The target is a bacterial NlpC/P60 family protein.

Target sequence: MTAARSGVGGEYKWGSAEFKSWDASGLVAWVYQDQGVQVPRTAPWTVGTRTESPQPGDLVAQDWNPDRNRWEHVGVYVGQGRMVSAVNESTGTREHPVTQTGSDPVYFDILGGQ

Starting binder: MSEEEVKEMMRENGFDPDEPAARIILDLMLSMFEERPATEEDRRDFDNVIRYLARLAREEGASDSQIILEFIRYLARKLAQ

Predicted structure:
């Protein structure tokens, strides 16, 4: 298998170092990419609908930065106050409490009831 | 659960642990048991879902992103119990 084969998913052709260096928005964009929605890498929440009743599969946005007009951390909600996210380069991708990576989470329905 | 346990579970069910989707699933499974040990029920549940995901990839041509999202949906159901 070569680095040019695209059918094995996006992570393989980037190598293990690139896999570990995924930022939070890159993971989110990858998770949704084959679900009929084009999710922007830098502002994935823009294609979603804010919800006060989050469901598993919804996007979690945390740590609003008004100076940059963006949330600084994003992930995928799995229910029960827990999420999946690329936490940082050292920790990697984990399933963890929403409260571990930020405060005041906002949720976006990306997949439309899937 | 150890990294080696998860990889063997994947191999036994026909899921290549070196594939990108498998590496994310492995990381998620390991992180779930950092605070508590996995039970025999947990091991059976994960064995079943890995077998299902391997069949989904093989029989329906599911992409890595589809497989990861299906695993996330499984996690949601398991956490809700």

All structures here, and every gain or loss in binding, are computer predictions that no experiment has confirmed.

What does E34R, in the binder's second helix, do? The modelled interface deteriorates. The original glutamate forms a salt bridge with the target's R94, and the replacement puts a positive charge beside that same arginine. Attraction has probably turned into repulsion, and the starting design remains the current lead.

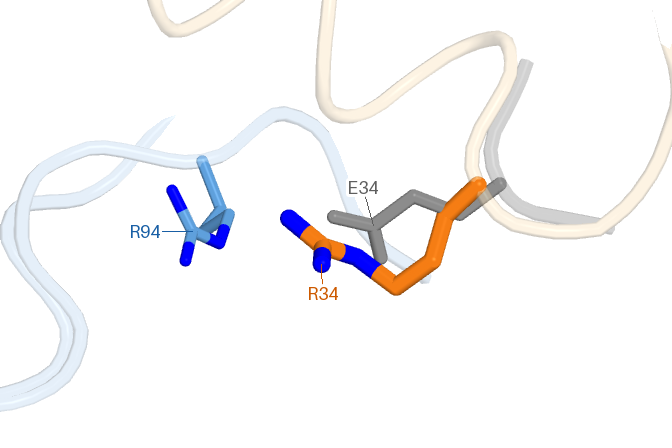
E34R beside the target's R94, with the old side chain in gray, the new one in orange and target residues in blue. Each close-up shows one of several predicted models, with close polar atoms joined by dashes; the discussion ignores those that don't recur across predictions.

How does I68K fare in the fourth helix? The modelled interface deteriorates sharply. The binder's I68 rests against the target's W30, whereas the lysine variant has no reliable predicted position on the target. A branched hydrocarbon suits the broad ring of tryptophan, and a charged group that prefers water is likely a poor substitute.

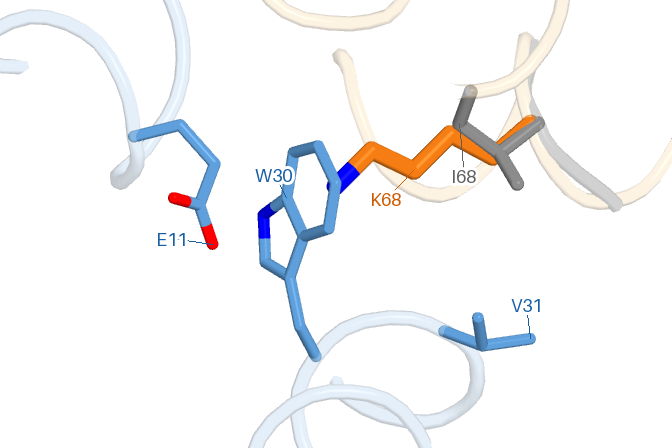
I68K laid onto the earlier pose, with the target's E11, W30 and V31.

What happens with E19I+L28Y+L79P? Together they cause a large deterioration, and the binder's placement becomes uncertain. Its E19 lies in a loop with no consistent target contact, but L28 lies against the target's V84, T93, R94 and E95, and L79 against V78 and R82. Tyrosine adds bulk and proline tends to disrupt a helix, though this round cannot separate their effects.

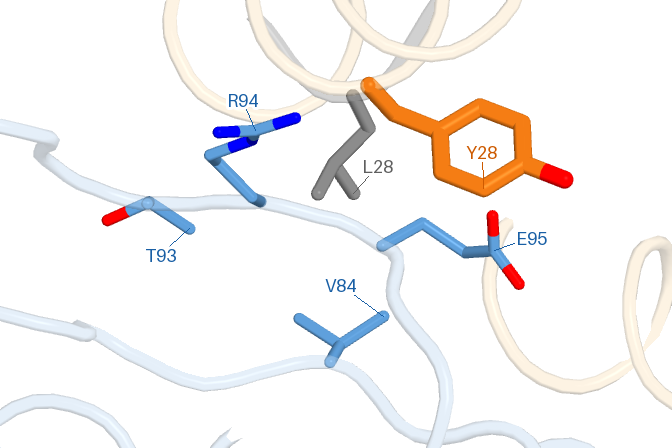
L28Y from the combined variant, laid onto the earlier pose, with the target's V84, T93, R94 and E95.

Where does A76L, in the fourth helix, take the design? The modelled interface is much poorer. Alanine's methyl group meets the target's P56 and V78, and with leucine no convincing arrangement emerges. Those neighbours are nonpolar, so the trouble is more plausibly size than chemistry: the helix may pass too close to leave room for leucine.

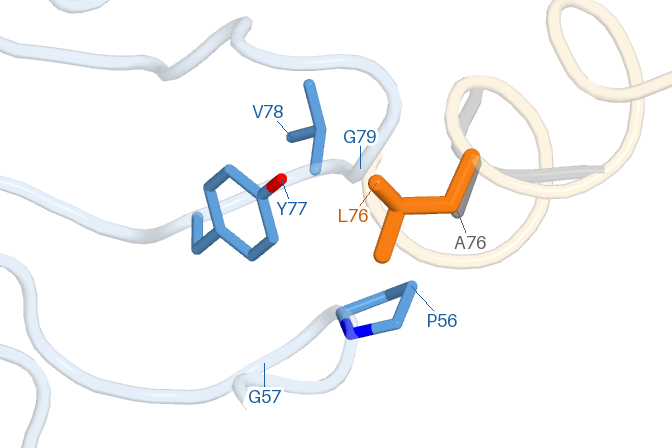
A76L laid onto the earlier pose, near the target's P56, G57 and V78.

What about L28Y by itself? Again the modelled interface deteriorates heavily. Leucine nestles among the target's V84, T93, R94 and E95, and its rigid aromatic replacement leaves the binder without a dependable pose, perhaps because the ring does not fit. This change is enough to do such damage alone, although that does not show E19I or L79P to be harmless.

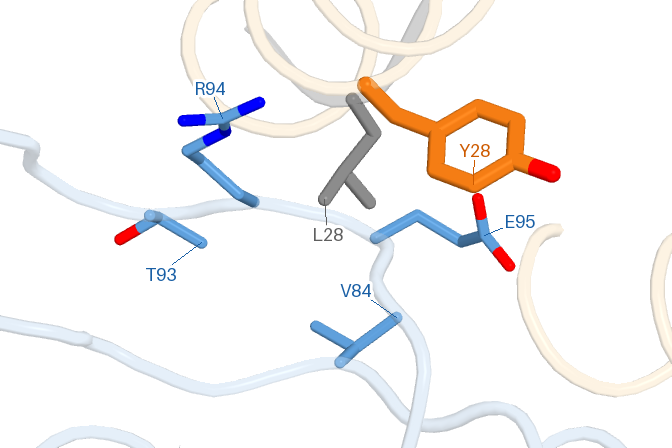
L28Y alone, laid onto the earlier pose, with the target's V84, T93, R94 and E95.

How does the design respond to D27V+E34Q+L69Q? With a steep deterioration and no trustworthy placement. The binder's D27 only grazes the target's F19 and T93, but E34 supplies the salt bridge to R94, and L69 covers V31, Q35 and L111. The glutamines remove a charge from one site and make the other more polar. Either could be costly, and neither is tested alone.

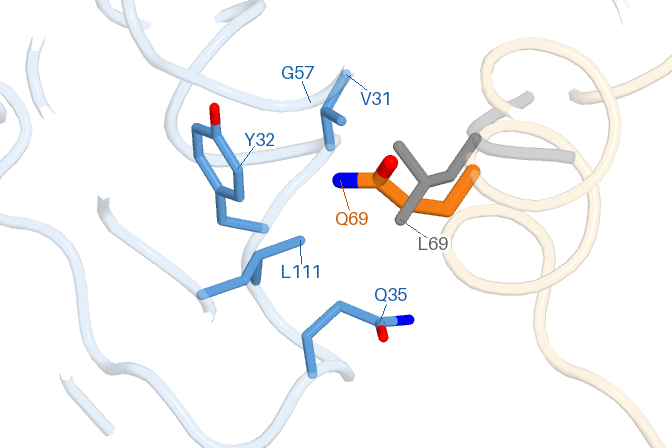
L69Q among the target's V31, Y32, Q35 and L111.

What comes of L79F, near the end of the fourth helix? The modelled interface falls far behind the current lead. Leucine sits against the target's V78 and R82, while the phenylalanine variant cannot be placed with confidence. Both side chains are hydrophobic, which suggests that the larger, flatter shape is the problem.

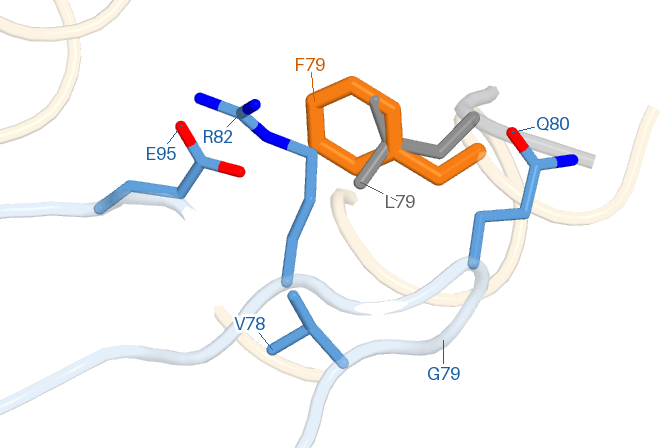
L79F near the target's V78, Q80, R82 and E95.

And E19S, in the loop before the second helix? The modelled interface improves, making this the current lead. Neither glutamate nor serine keeps a steady hold on the target, but elsewhere the binder's I24 now meets the target's T93, and I72 meets V84. The effect seems indirect, and the contacts do not reveal how the loop produces it.

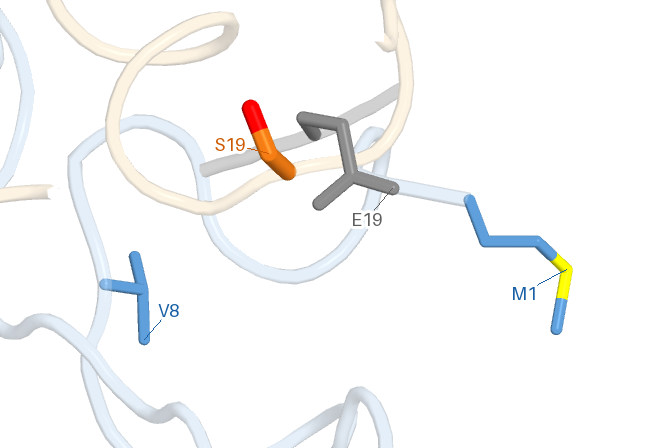
E19S with the target's M1 and V8.

With S19 carried forward, what does D27S+L28R+E34K bring? A large deterioration, with no settled pose. The binder's D27 merely brushes the target's T93, but L28 packs against V84, R94 and E95, as well as T93, and E34 pairs with R94. The replacements remove negative charge and add positive charge around that arginine. Repulsion and lost packing are both plausible, with the shares unknown.

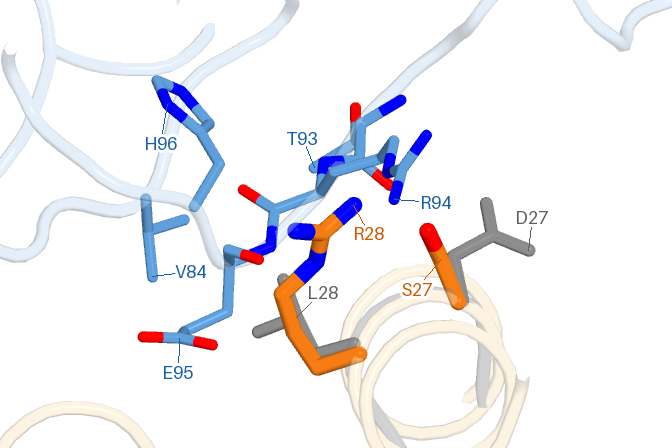
L28R and D27S laid onto the earlier pose, with the target's V84, T93, R94, E95 and H96.

What is the effect of S65M, early in the fourth helix? The modelled interface deteriorates severely. In the current lead, this serine tucks against the target's W30 and Q33; with methionine, the binder's position is unclear. The longer side chain probably crowds a close approach, and it also lacks serine's hydroxyl for hydrogen bonding.

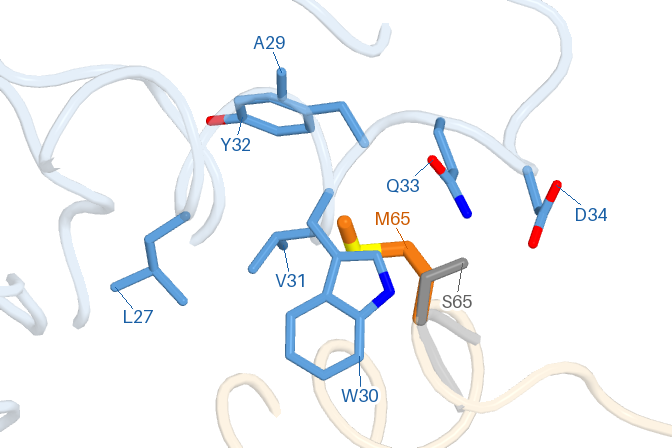
S65M laid onto the earlier pose, near the target's W30, V31, Q33 and D34.

How does A76G turn out? It improves the modelled interface and joins S19 in the current lead. Glycine hardly reaches the target's P56 and V78, where alanine rested. Instead, the binder's I72 picks up V78, R73 meets P56, and the backbone of S65 hydrogen bonds to Q35. In exchange, I24 loses the target's T93, I72 loses V31 and L79 loses V78.

Glycine usually destabilizes a helix, but removing the methyl group may let this one settle differently against the target. Taken with A76L, the result points to very little room at this position.

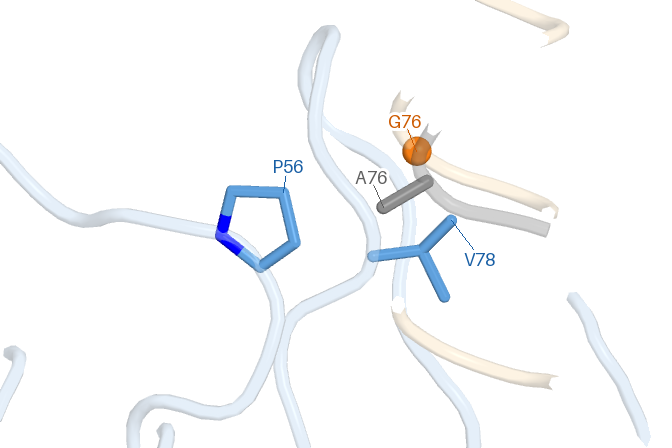
A76G opposite the target's P56 and V78.

What does L28V change? The modelled interface holds about level, so the current lead keeps leucine. Valine still touches the target's V84 and E95 but no longer reaches R94, while the binder's L75 gains contact with V78. This site appears to accept a smaller aliphatic side chain much more readily than a bulky tyrosine.

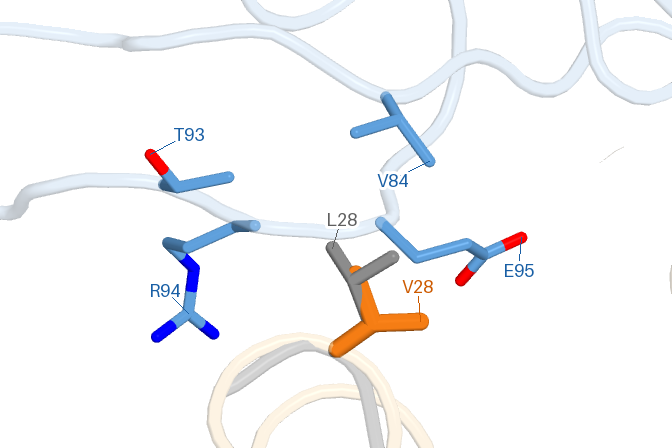
L28V with the target's V84, T93, R94 and E95.

How about R73K, in the fourth helix? The modelled interface is essentially unchanged, and arginine stays. It leans on the target's P56, which lysine only skims. Since lysine is also long and positive, it may be an adequate stand-in, and close packing on that proline does not seem essential.

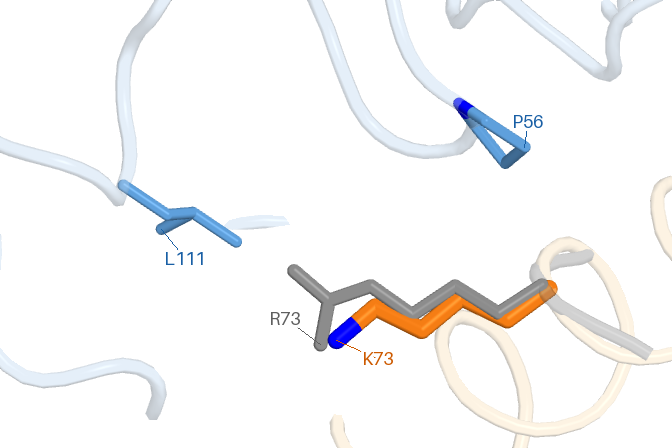
R73K near the target's P56 and L111.

What follows from S65K+I68Q+L69Q? The modelled interface deteriorates drastically, leaving no credible pose. In the current lead, S65 touches the target's V31 and bonds to Q35 through its backbone, I68 lies on W30, and L69 meets V31 and Q35. A longer side chain at 65 and a polar one at 68 echo earlier losses, but no single replacement can be blamed here.

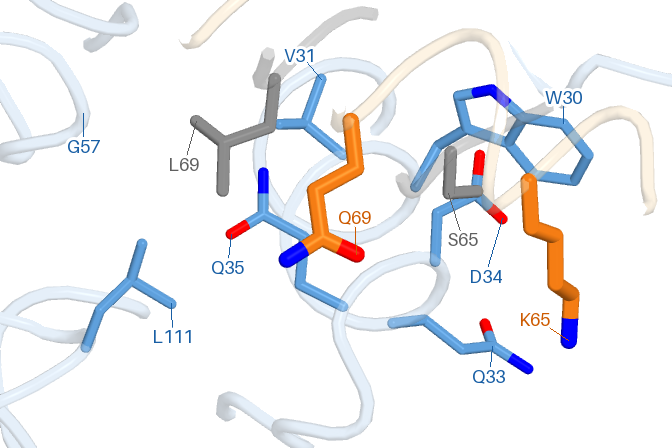
S65K and L69Q around the target's W30, V31, Q33, D34 and Q35.

What does P20F+S31E+A80N do? It brings a major deterioration, and the binder cannot be reliably positioned. Its P20 and A80 have only glancing contact with the target's W30 and Q80, respectively. S31 is more engaged, lying against R94 and hydrogen bonding to the backbone of E95. Glutamate could disrupt that bond, though the added ring at 20 or the change at 80 may also matter.

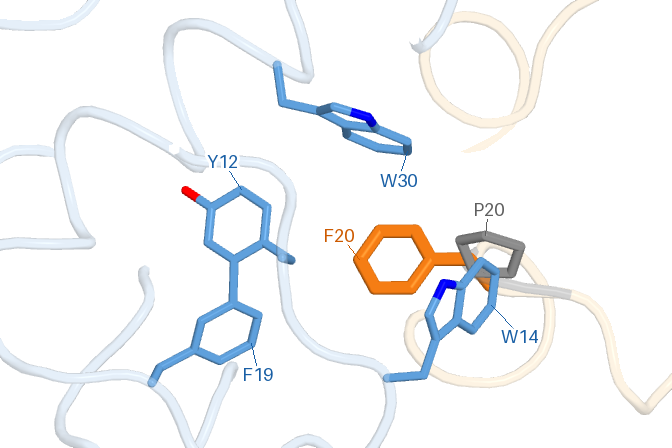
P20F near the target's Y12, W14, F19 and W30.

Back in the loop, how does S19L compare? There is little change in the modelled interface, and serine is retained. Neither residue makes a lasting target contact. That such different side chains perform alike suggests the earlier gain owed more to removing glutamate than to adding serine.

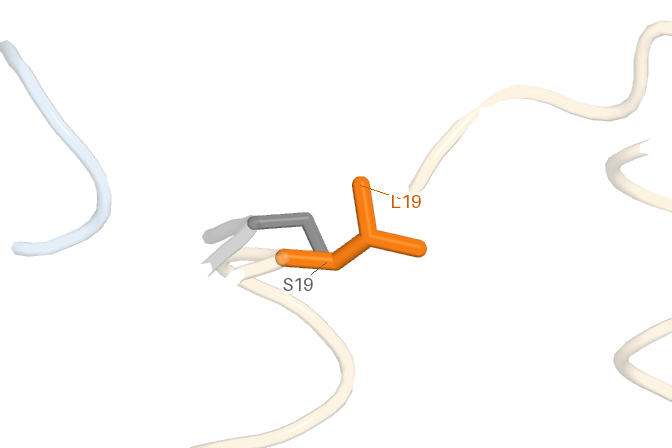
S19L, with no target residue close enough to be drawn.

What is the result of I24L+M32I+Y52E? The modelled interface improves, and all three enter the current lead. At binder position 24, isoleucine's contact with the target's W30 gives way to leucine's contacts with W22 and T93. I32 touches the target's E95 as methionine did, and position 52, in the third helix, has no regular target contact before or after. The binder's S65 also gains Q33. Repacking at 24 is a tempting explanation, but the credit belongs to the set.

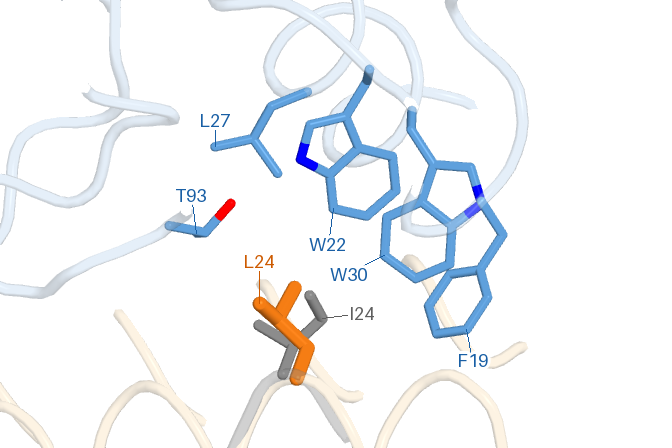
I24L among the target's F19, W22, L27, W30 and T93.

And L24M? The modelled interface stays much the same, so leucine remains. Methionine keeps the target's T93 and trades W22 for L27 and W30. Elsewhere, the binder's P20 gains W30 and L69 gains V31, while D64 loses W30. This partly aromatic patch seems able to accommodate either hydrophobic shape.

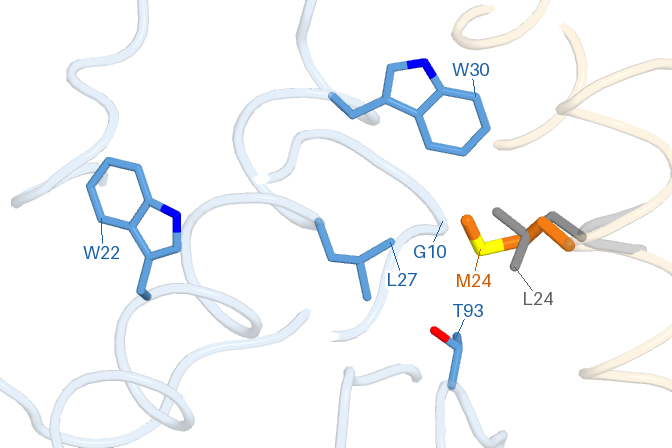
L24M among the target's W22, L27, W30 and T93.

The best design overall carries E19S+I24L+M32I+Y52E+A76G. Its interface is confidently predicted and far better than that of the starting design.

Final binder: MSEEEVKEMMRENGFDPDSPAARLILDLMLSIFEERPATEEDRRDFDNVIRELARLAREEGASDSQIILEFIRYLGRKLAQ

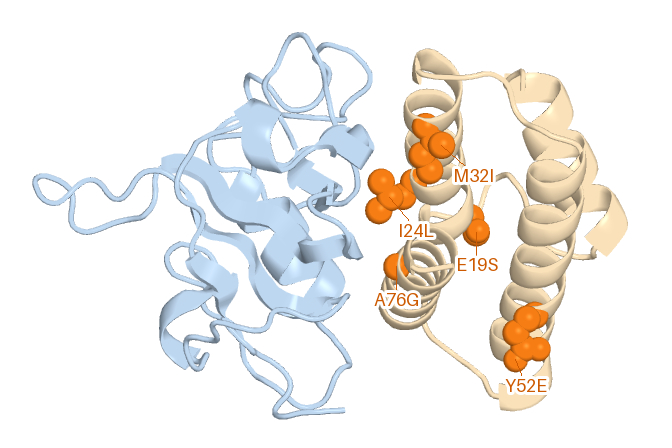
The final complex, with the target in pale blue, the binder in pale orange and side chains that differ from the start as orange spheres.

For this target, the predictions favor a binder that presents medium-sized aliphatic side chains from its second and fourth helices. Binder position 24 faces the target's W22 and T93, and takes leucine or methionine. Position 28 faces V84, R94 and E95, and takes leucine or valine. On the fourth helix, I68 covers the target's W30, I72 spans V76, V78 and V84, and L79 rests on Q80 and R82, although position 72 is never varied.

The models also favor small residues where the chains seem to come closest: glycine at 76, and serine at 65, which in the final design hydrogen bonds to the target's Q33, Q35 and the backbone of W30. Glutamate is preferred at binder position 34, opposite the target's R94. The final model adds salt bridges from the binder's D27 to K20 and E35 to R82, and keeps the bond from S31 to the target's E95 backbone, but none of these is tested alone.

The predictions argue against tyrosine at 28, phenylalanine at 79, long side chains at 65 or 76, lysine at 68 and a positive charge at 34. They leave more freedom at 73, where lysine matches arginine, and in the loop at 19, where serine outperforms glutamate and leucine does about as well as serine.